Interviewer: How does a nanobody grip a surface where oily side chains, spread over a helix, strands and loops, lie among charged ones? The target is a cystatin domain-containing protein from Sinocyclocheilus grahami.

Target sequence: MSMPGGWSPVKPVTLEVIKICLEMRKQIEDNVENGSDSKVYIPLVYSSQIVNGTNYVVKVFLGGRDDGVCVHAKVHQALACSGGKLTLSGFQFPKTFGEPLNPF

Starting nanobody: QVQLQESGGGLVQAGGSLRLSCAASGSISSIYLSGWYRQAPGKEREFVAAILNGGSTLYADSVKGRFTISRDNAKNTVYLQMNSLKPEDTAVYYCAVYLYRDSPIPYWGQGTQVTVSS

Predicted structure:
Amino acid sequence: MSMPGGWSPVKPVTLEVIKICLEMRKQIEDNVENGSDSKVYIPLVYSSQIVNGTNYVVKVFLGGRDDGVCVHAKVHQALACSGGKLTLSGFQFPKTFGEPLNPF
Amino acid sequence: QVQLQESGGGLVQAGGSLRLSCAASGSISSIYLSGWYRQAPGKEREFVAAILNGGSTLYADSVKGRFTISRDNAKNTVYLQMNSLKPEDTAVYYCAVYLYRDSPIPYWGQGTQVTVSS
């Protein structure tokens, strides 16, 4: 459980976070090129922050040559009373598999 | 289907070491990412370490330098060497594996208890 205003510890993705990442797959993949494998899209770990809605930063493994490549994506989910809309609010690419996920 | 069997947990004094094993069986030819997670009582499950088939690793900051994840592909087994254990490492440790071209949801083991006494 994330604390208001603070970022949660880094933890494994839940089914809900996987669903969010799948809904945002096109937007996330459109912003990353070179080195990825379009058949590979695996959300691994995330951190969340409760704001007006919820911010998620997620490490997504995209495959590719050698040890592959990751993206760290930031997604905002609006409050449910506002429709719960998902927005890609930021990303960091390329990221290596081994580098830590830090909220941004 | 993939079946995972963890072993190697137990009670150890602070500063000690344990080695966890996770043996995979079943439809294992597609496993390309394996990892360890842990859950202490009253806390959420947290990431510990992961390894790709190619050998690249990822560690949580809290265990970096103390824990080492490794893989024996011939035995389809992933290991977590835990050194310099601290009471805050006390948790149930879960093995997870991801299969290529399958669901982004990993297969989980049943967990093994690690208890570090002061």

Designer: It has to bury the oily parts without stranding charges away from water. The structures and binding changes here are all computed by a model, not measured. Substitutions are always in the binder, and numbering runs sequentially along each chain, not by an antibody scheme.

Interviewer: The first step pairs L33F with I51F. In CDR1, Leu33 rests on the target's Leu44 and Phe97, while Ile51 in CDR2 grazes Phe97. How would binding shift?

Designer: It is predicted to weaken sharply, with no reliable pose. Two added rings may crowd the site, though neither can be blamed alone. The starting sequence remains the working design.

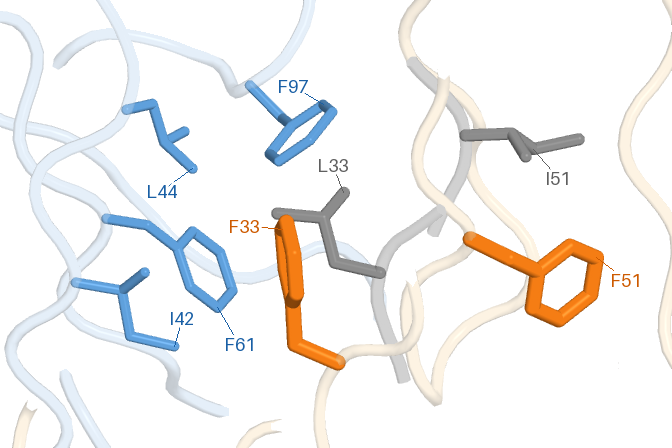
L33F and I51F near target Ile42, Leu44, Phe61 and Phe97, with old side chains gray, new ones orange and target residues blue. These views use one predicted model apiece and draw its polar contacts as dashes; the text goes by what most predictions agree on, which may be fewer bonds.

Interviewer: Tyr98 in CDR3 lies against target Ile42 and Leu44. Is binding increased, decreased or unchanged by Y98E?

Designer: Greatly decreased, in the prediction, and no convincing complex forms. A carboxylate is probably costly to bury against those hydrocarbon side chains.

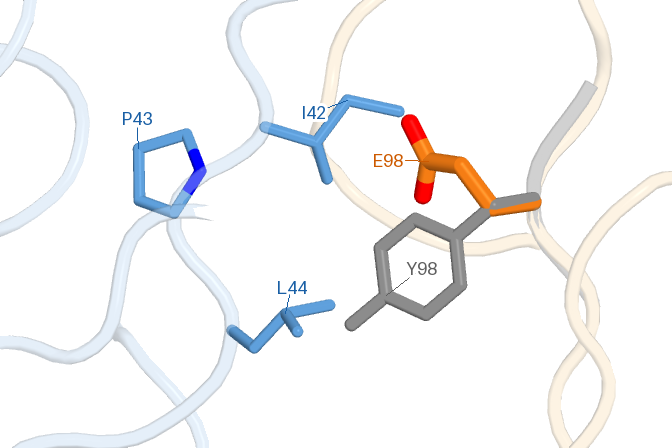
Y98E laid onto the earlier pose, beside target Ile42, Pro43 and Leu44.

Interviewer: Would Y100F raise or lower binding? This CDR3 tyrosine contacts target Val40.

Designer: Lower it, the model suggests, leaving the pose uncertain. Only the hydroxyl is removed, so it may serve a polar partner such as nearby target Asp37.

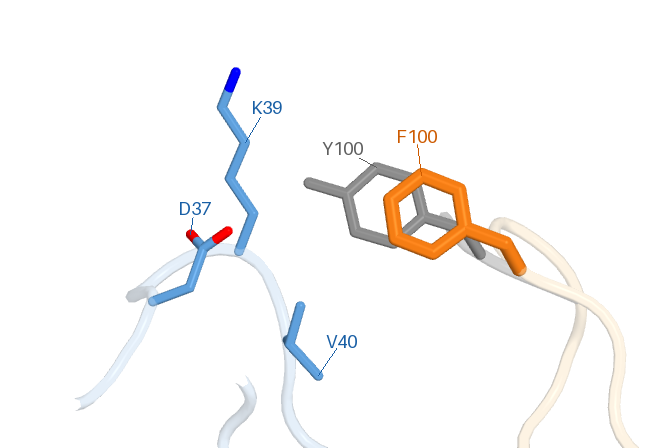
Y100F with target Asp37, Lys39 and Val40.

Interviewer: What happens with L33I, at the leucine touching target Leu44 and Phe97?

Designer: Predicted binding strengthens, and this becomes the working design. Ile33 keeps both partners and adds target Ile42 and Phe61. Branching closer to the backbone seems to fit this hydrophobic cluster better at the same size.

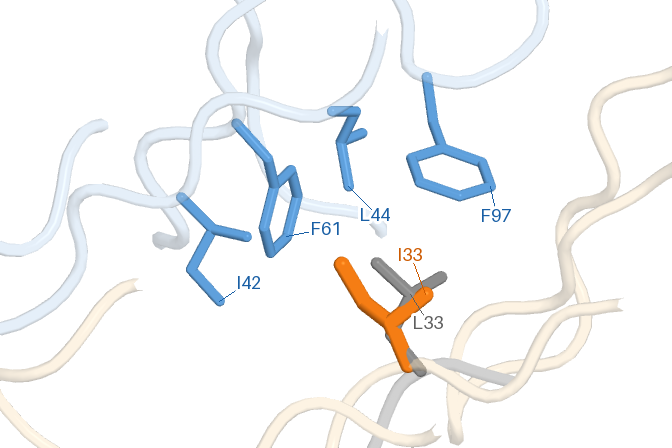
L33I among target Ile42, Leu44, Phe61 and Phe97.

Interviewer: Pro104 in CDR3 meets Ile18 and Leu22 on the target's helix. How would you classify P104W?

Designer: As a predicted decrease. Tryptophan keeps both contacts and hydrogen-bonds to the backbone of target Tyr41, but binder Ile33 loses target Ile42 and Phe61. The bulky ring may shift the whole nanobody.

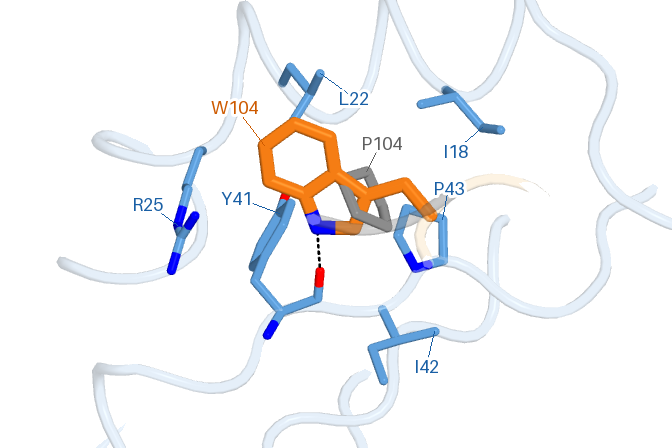
P104W near target Ile18, Leu22 and Tyr41.

Interviewer: Take Y32H, I33T and S56Q together. Tyr32 touches target Val40 and Phe61, Ile33 sits in the hydrophobic cluster, and Ser56 in CDR2 hydrogen-bonds to target Asp67. Higher or lower?

Designer: Expected binding is far lower, without a dependable pose. Making two hydrophobic contacts more polar could explain it, as could disturbing the serine's bond.

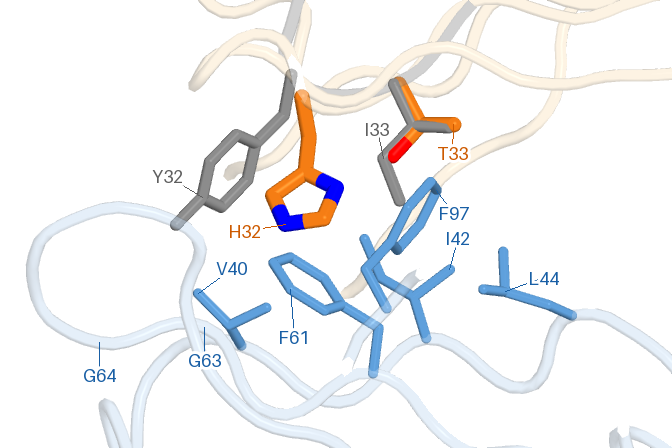
Y32H and I33T laid onto the earlier pose, near target Val40, Ile42, Leu44, Phe61 and Phe97.

Interviewer: How would binding respond to L52T with I105Y? Leu52 in CDR2 contacts target Phe61, Asp67 and Phe97, and Ile105 in CDR3 contacts target Leu15 and Ile18.

Designer: It is predicted to strengthen, so both join the working design. Thr52 keeps only Phe97, Tyr105 keeps both helix partners, and binder Ile33 loses target Ile42 and Leu44. Withdrawing a greasy side chain from Asp67 may help, or the ring may cover the helix better.

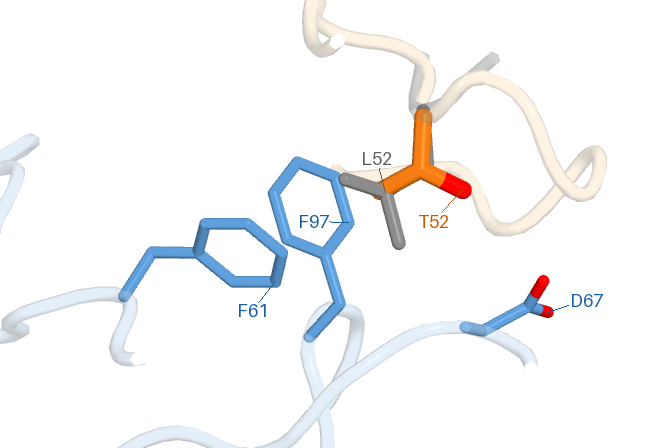
L52T with target Phe61, Asp67 and Phe97.

Interviewer: Now I33V, L58A and D102S. Ile33 touches target Phe61 and Phe97, Leu58 in CDR2 touches target Lys59, Phe97 and Gly98, and Asp102 in CDR3 forms a salt bridge with target Arg25. What is the effect?

Designer: Predicted binding decreases. Val33 gains target Leu44, but Ala58 loses Lys59 and the salt bridge disappears. Those losses plausibly outweigh the gain, though their shares are unknown.

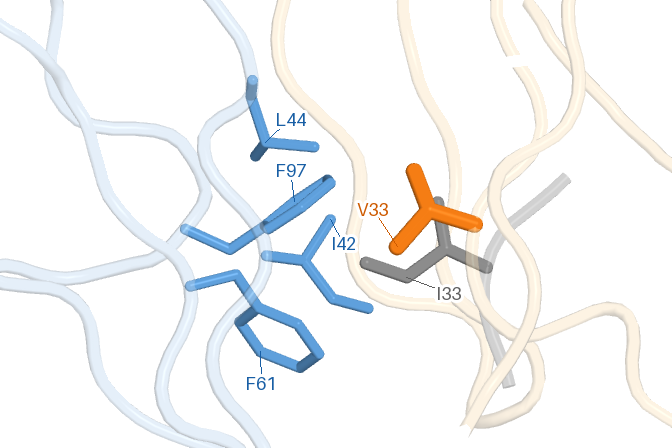
I33V among target Ile42, Leu44, Phe61 and Phe97.

Interviewer: Would Y98H with R101S raise or lower binding? Tyr98 covers target Ile42 and Leu44, and Arg101 in CDR3 only brushes target Lys39.

Designer: Neither; expected binding is about the same, and the working design stays. His98 keeps only Ile42, and Ser101 remains marginal. A largely neutral ring may be tolerable where glutamate is not, although removing a positive charge near Lys39 could mask a cost.

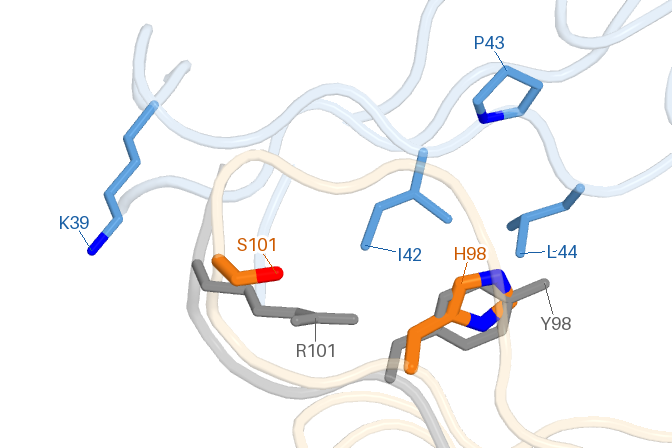
Y98H and R101S near target Lys39, Ile42 and Leu44.

Interviewer: Tyr32 in CDR1 now lies against target Val40, Phe61 and Gly63. What does Y32L do?

Designer: It weakens predicted binding greatly. Leucine loses Gly63, and the salt bridge from binder framework Glu44 to target Lys11 breaks. In this setting, the shorter side chain may seat the binder differently.

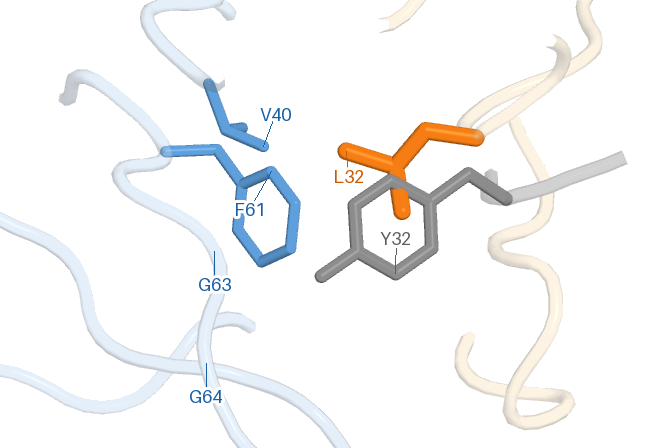
Y32L beside target Val40, Phe61, Gly63 and Gly64.

Interviewer: Ser30 in CDR1 has no lasting target contact. How would you classify S30G?

Designer: Binding is expected to decrease. Gly30 makes no steady contact either, but binder Tyr100 loses a hydrogen bond to target Asp37. Glycine may loosen the loop, though the contacts don't establish that.

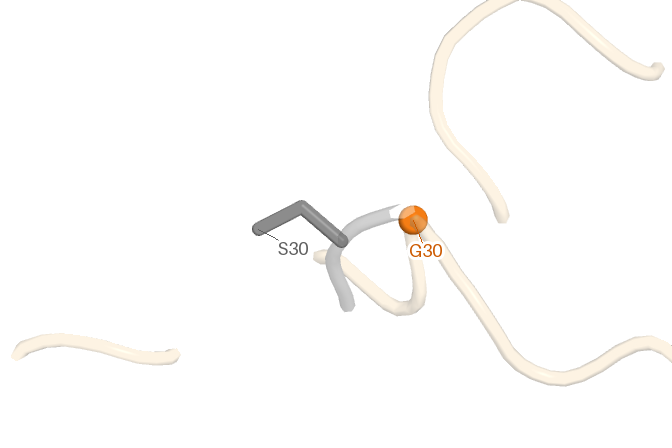
S30G, with no target residue close enough to draw.

Interviewer: Consider Y32L with G55R and S103L. Tyr32 has the same three partners, Gly55 in CDR2 skims target Asp67, and Ser103 in CDR3 skims target Tyr41 and Ile42. Higher or lower?

Designer: Higher, by prediction, and all three enter the working design. Leu32 touches only Val40, Arg55 has no steady partner, and Leu103 settles on Ile42. Binder Ile33 regains target Leu44, and binder Pro104 reaches target Pro43. Since Y32L alone fares badly, its companions appear to compensate, perhaps through Leu103's hydrophobic contact.

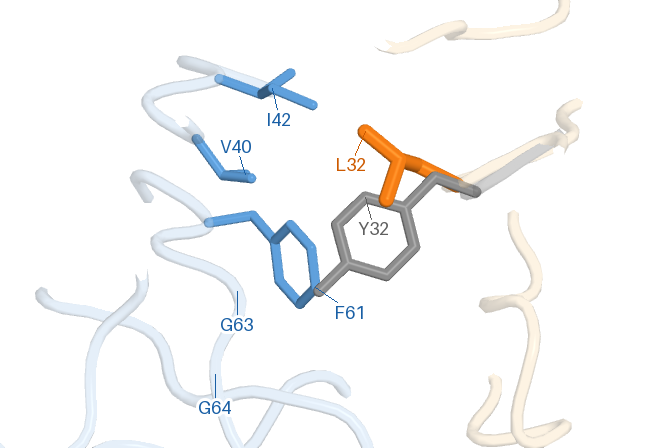
Y32L near target Val40, Ile42 and Phe61.

Interviewer: How would binding shift with L32G and Y105Q? Leu32 rests on target Val40, and Tyr105 on target Leu15 and Ile18.

Designer: The model has it weakening sharply. Gly32 loses its contact, Gln105 retains only Leu15, and binder Leu103 leaves target Ile42. Stripping hydrophobic cover from two separate patches is the likely cost.

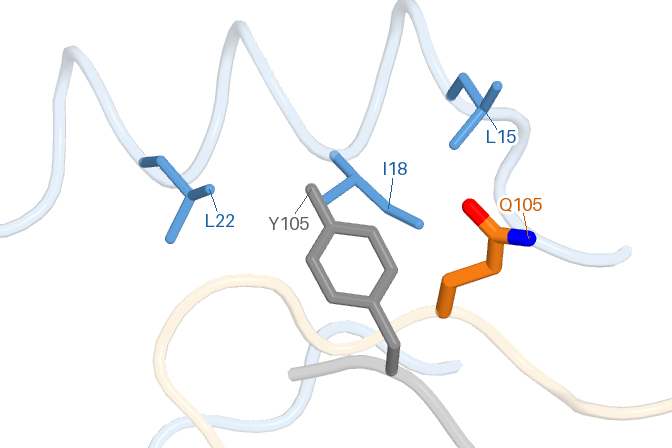
Y105Q beside target Leu15, Ile18 and Leu22.

Interviewer: In CDR2, Thr52 touches target Phe61 and Phe97, Arg55 has no steady partner, and Ser56 hydrogen-bonds to target Asp67 and touches Phe97. What is the effect of T52H, R55H and S56W?

Designer: A large predicted decrease. His52 adds contact with Asp67, His55 stays unengaged, and Trp56 lies against Asp67 without the hydrogen bond. Bulky rings probably crowd the carboxylate while depriving it of a partner.

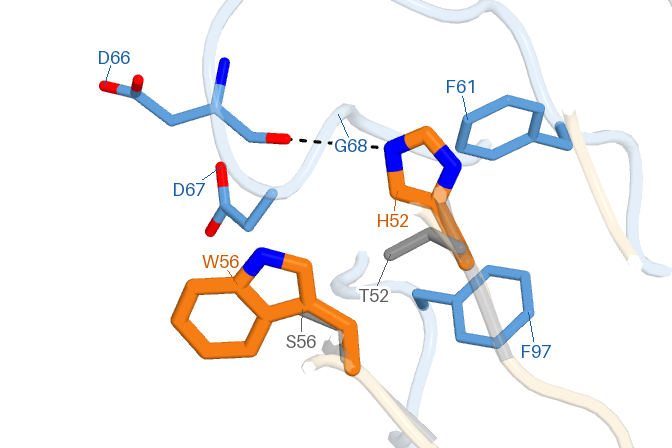
T52H and S56W near target Phe61, Asp67 and Phe97.

Interviewer: Pro104 now contacts target Ile18, Leu22 and Pro43. Would P104L raise or lower binding?

Designer: Lower it, according to the model. Leucine hardly reaches the helix, and binder Leu103 loses target Ile42. With tryptophan also unfavorable, proline's compact, rigid ring seems to hold CDR3 in a useful shape.

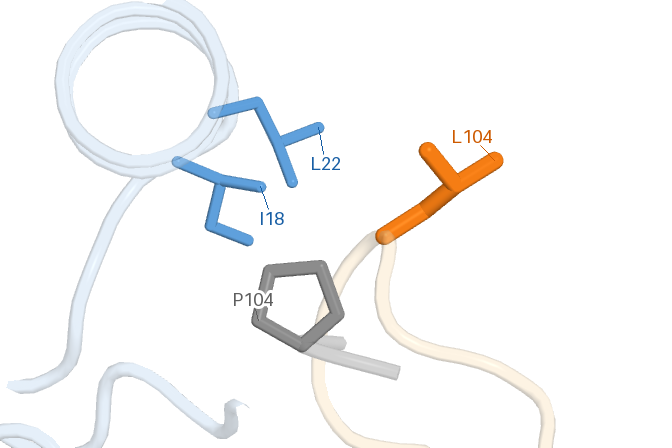
P104L near target Ile18 and Leu22, with the old binder laid onto the new pose.

Interviewer: What about T52L with L103I? Thr52 touches target Phe61 and Phe97, and Leu103 touches target Ile42.

Designer: Predicted binding weakens greatly. Leu52 presses on target Asp67 again, while Ile103 has no lasting contact. Either could be responsible, and both changes fit the earlier inferences about these positions.

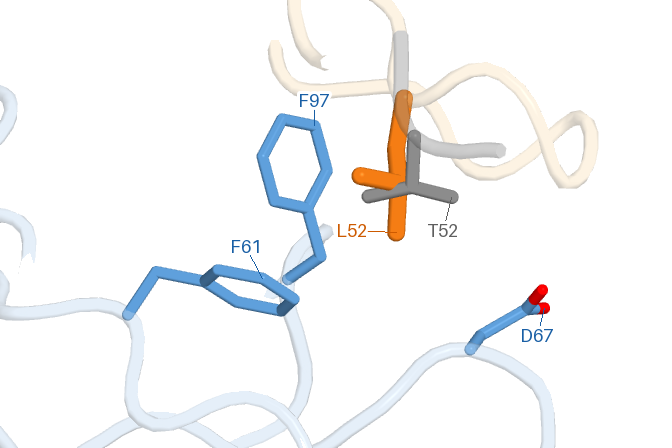
T52L with target Phe61, Asp67 and Phe97.

Interviewer: Which design comes out best overall?

Designer: The one carrying Y32L, L33I, L52T, G55R, S103L and I105Y. Its modelled interface is confident, and its predicted binding is far better than at the start.

Final sequence: QVQLQESGGGLVQAGGSLRLSCAASGSISSILISGWYRQAPGKEREFVAAITNGRSTLYADSVKGRFTISRDNAKNTVYLQMNSLKPEDTAVYYCAVYLYRDLPYPYWGQGTQVTVSS

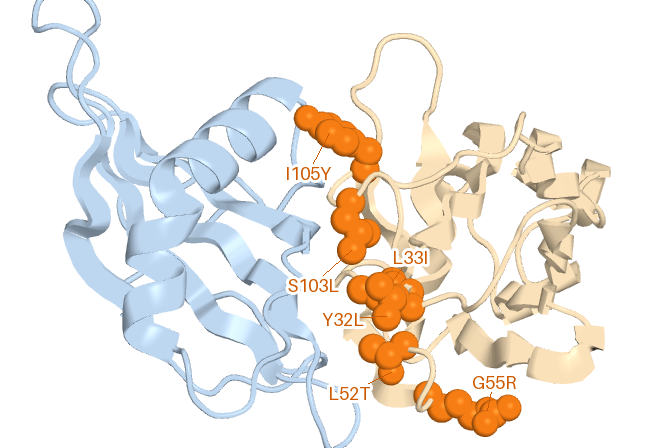
The final complex, with the target pale blue, the binder pale orange and side chains that differ from the start as orange spheres.

Interviewer: So what does this target want from a binder?

Designer: The predictions favor well-fitted hydrophobic cover for the target's Ile42, Leu44, Phe61 and Phe97. The binder supplies isoleucine at 33, a ring at 98 and leucines at 58 and 103. Against the target's helix, they favor proline at 104 and a sizeable hydrophobic side chain at 105. Binder Tyr100, hydroxyl included, suits the area around target Val40, while leucine at 32 is favored only alongside other substitutions.

Near target Asp67, small polar side chains are preferred, namely binder Thr52 and Ser56, though neither is tested alone. The framework contributes too, with Tyr37 and Phe47 on target Pro12 and Glu44 paired with target Lys11.

The predictions argue against an acid at binder position 98, bulk beside target Asp67, replacing binder Pro104, and glycine at 30 or, less certainly, 32. Extra contacts do not guarantee an improvement, and a substitution's value can depend on what accompanies it.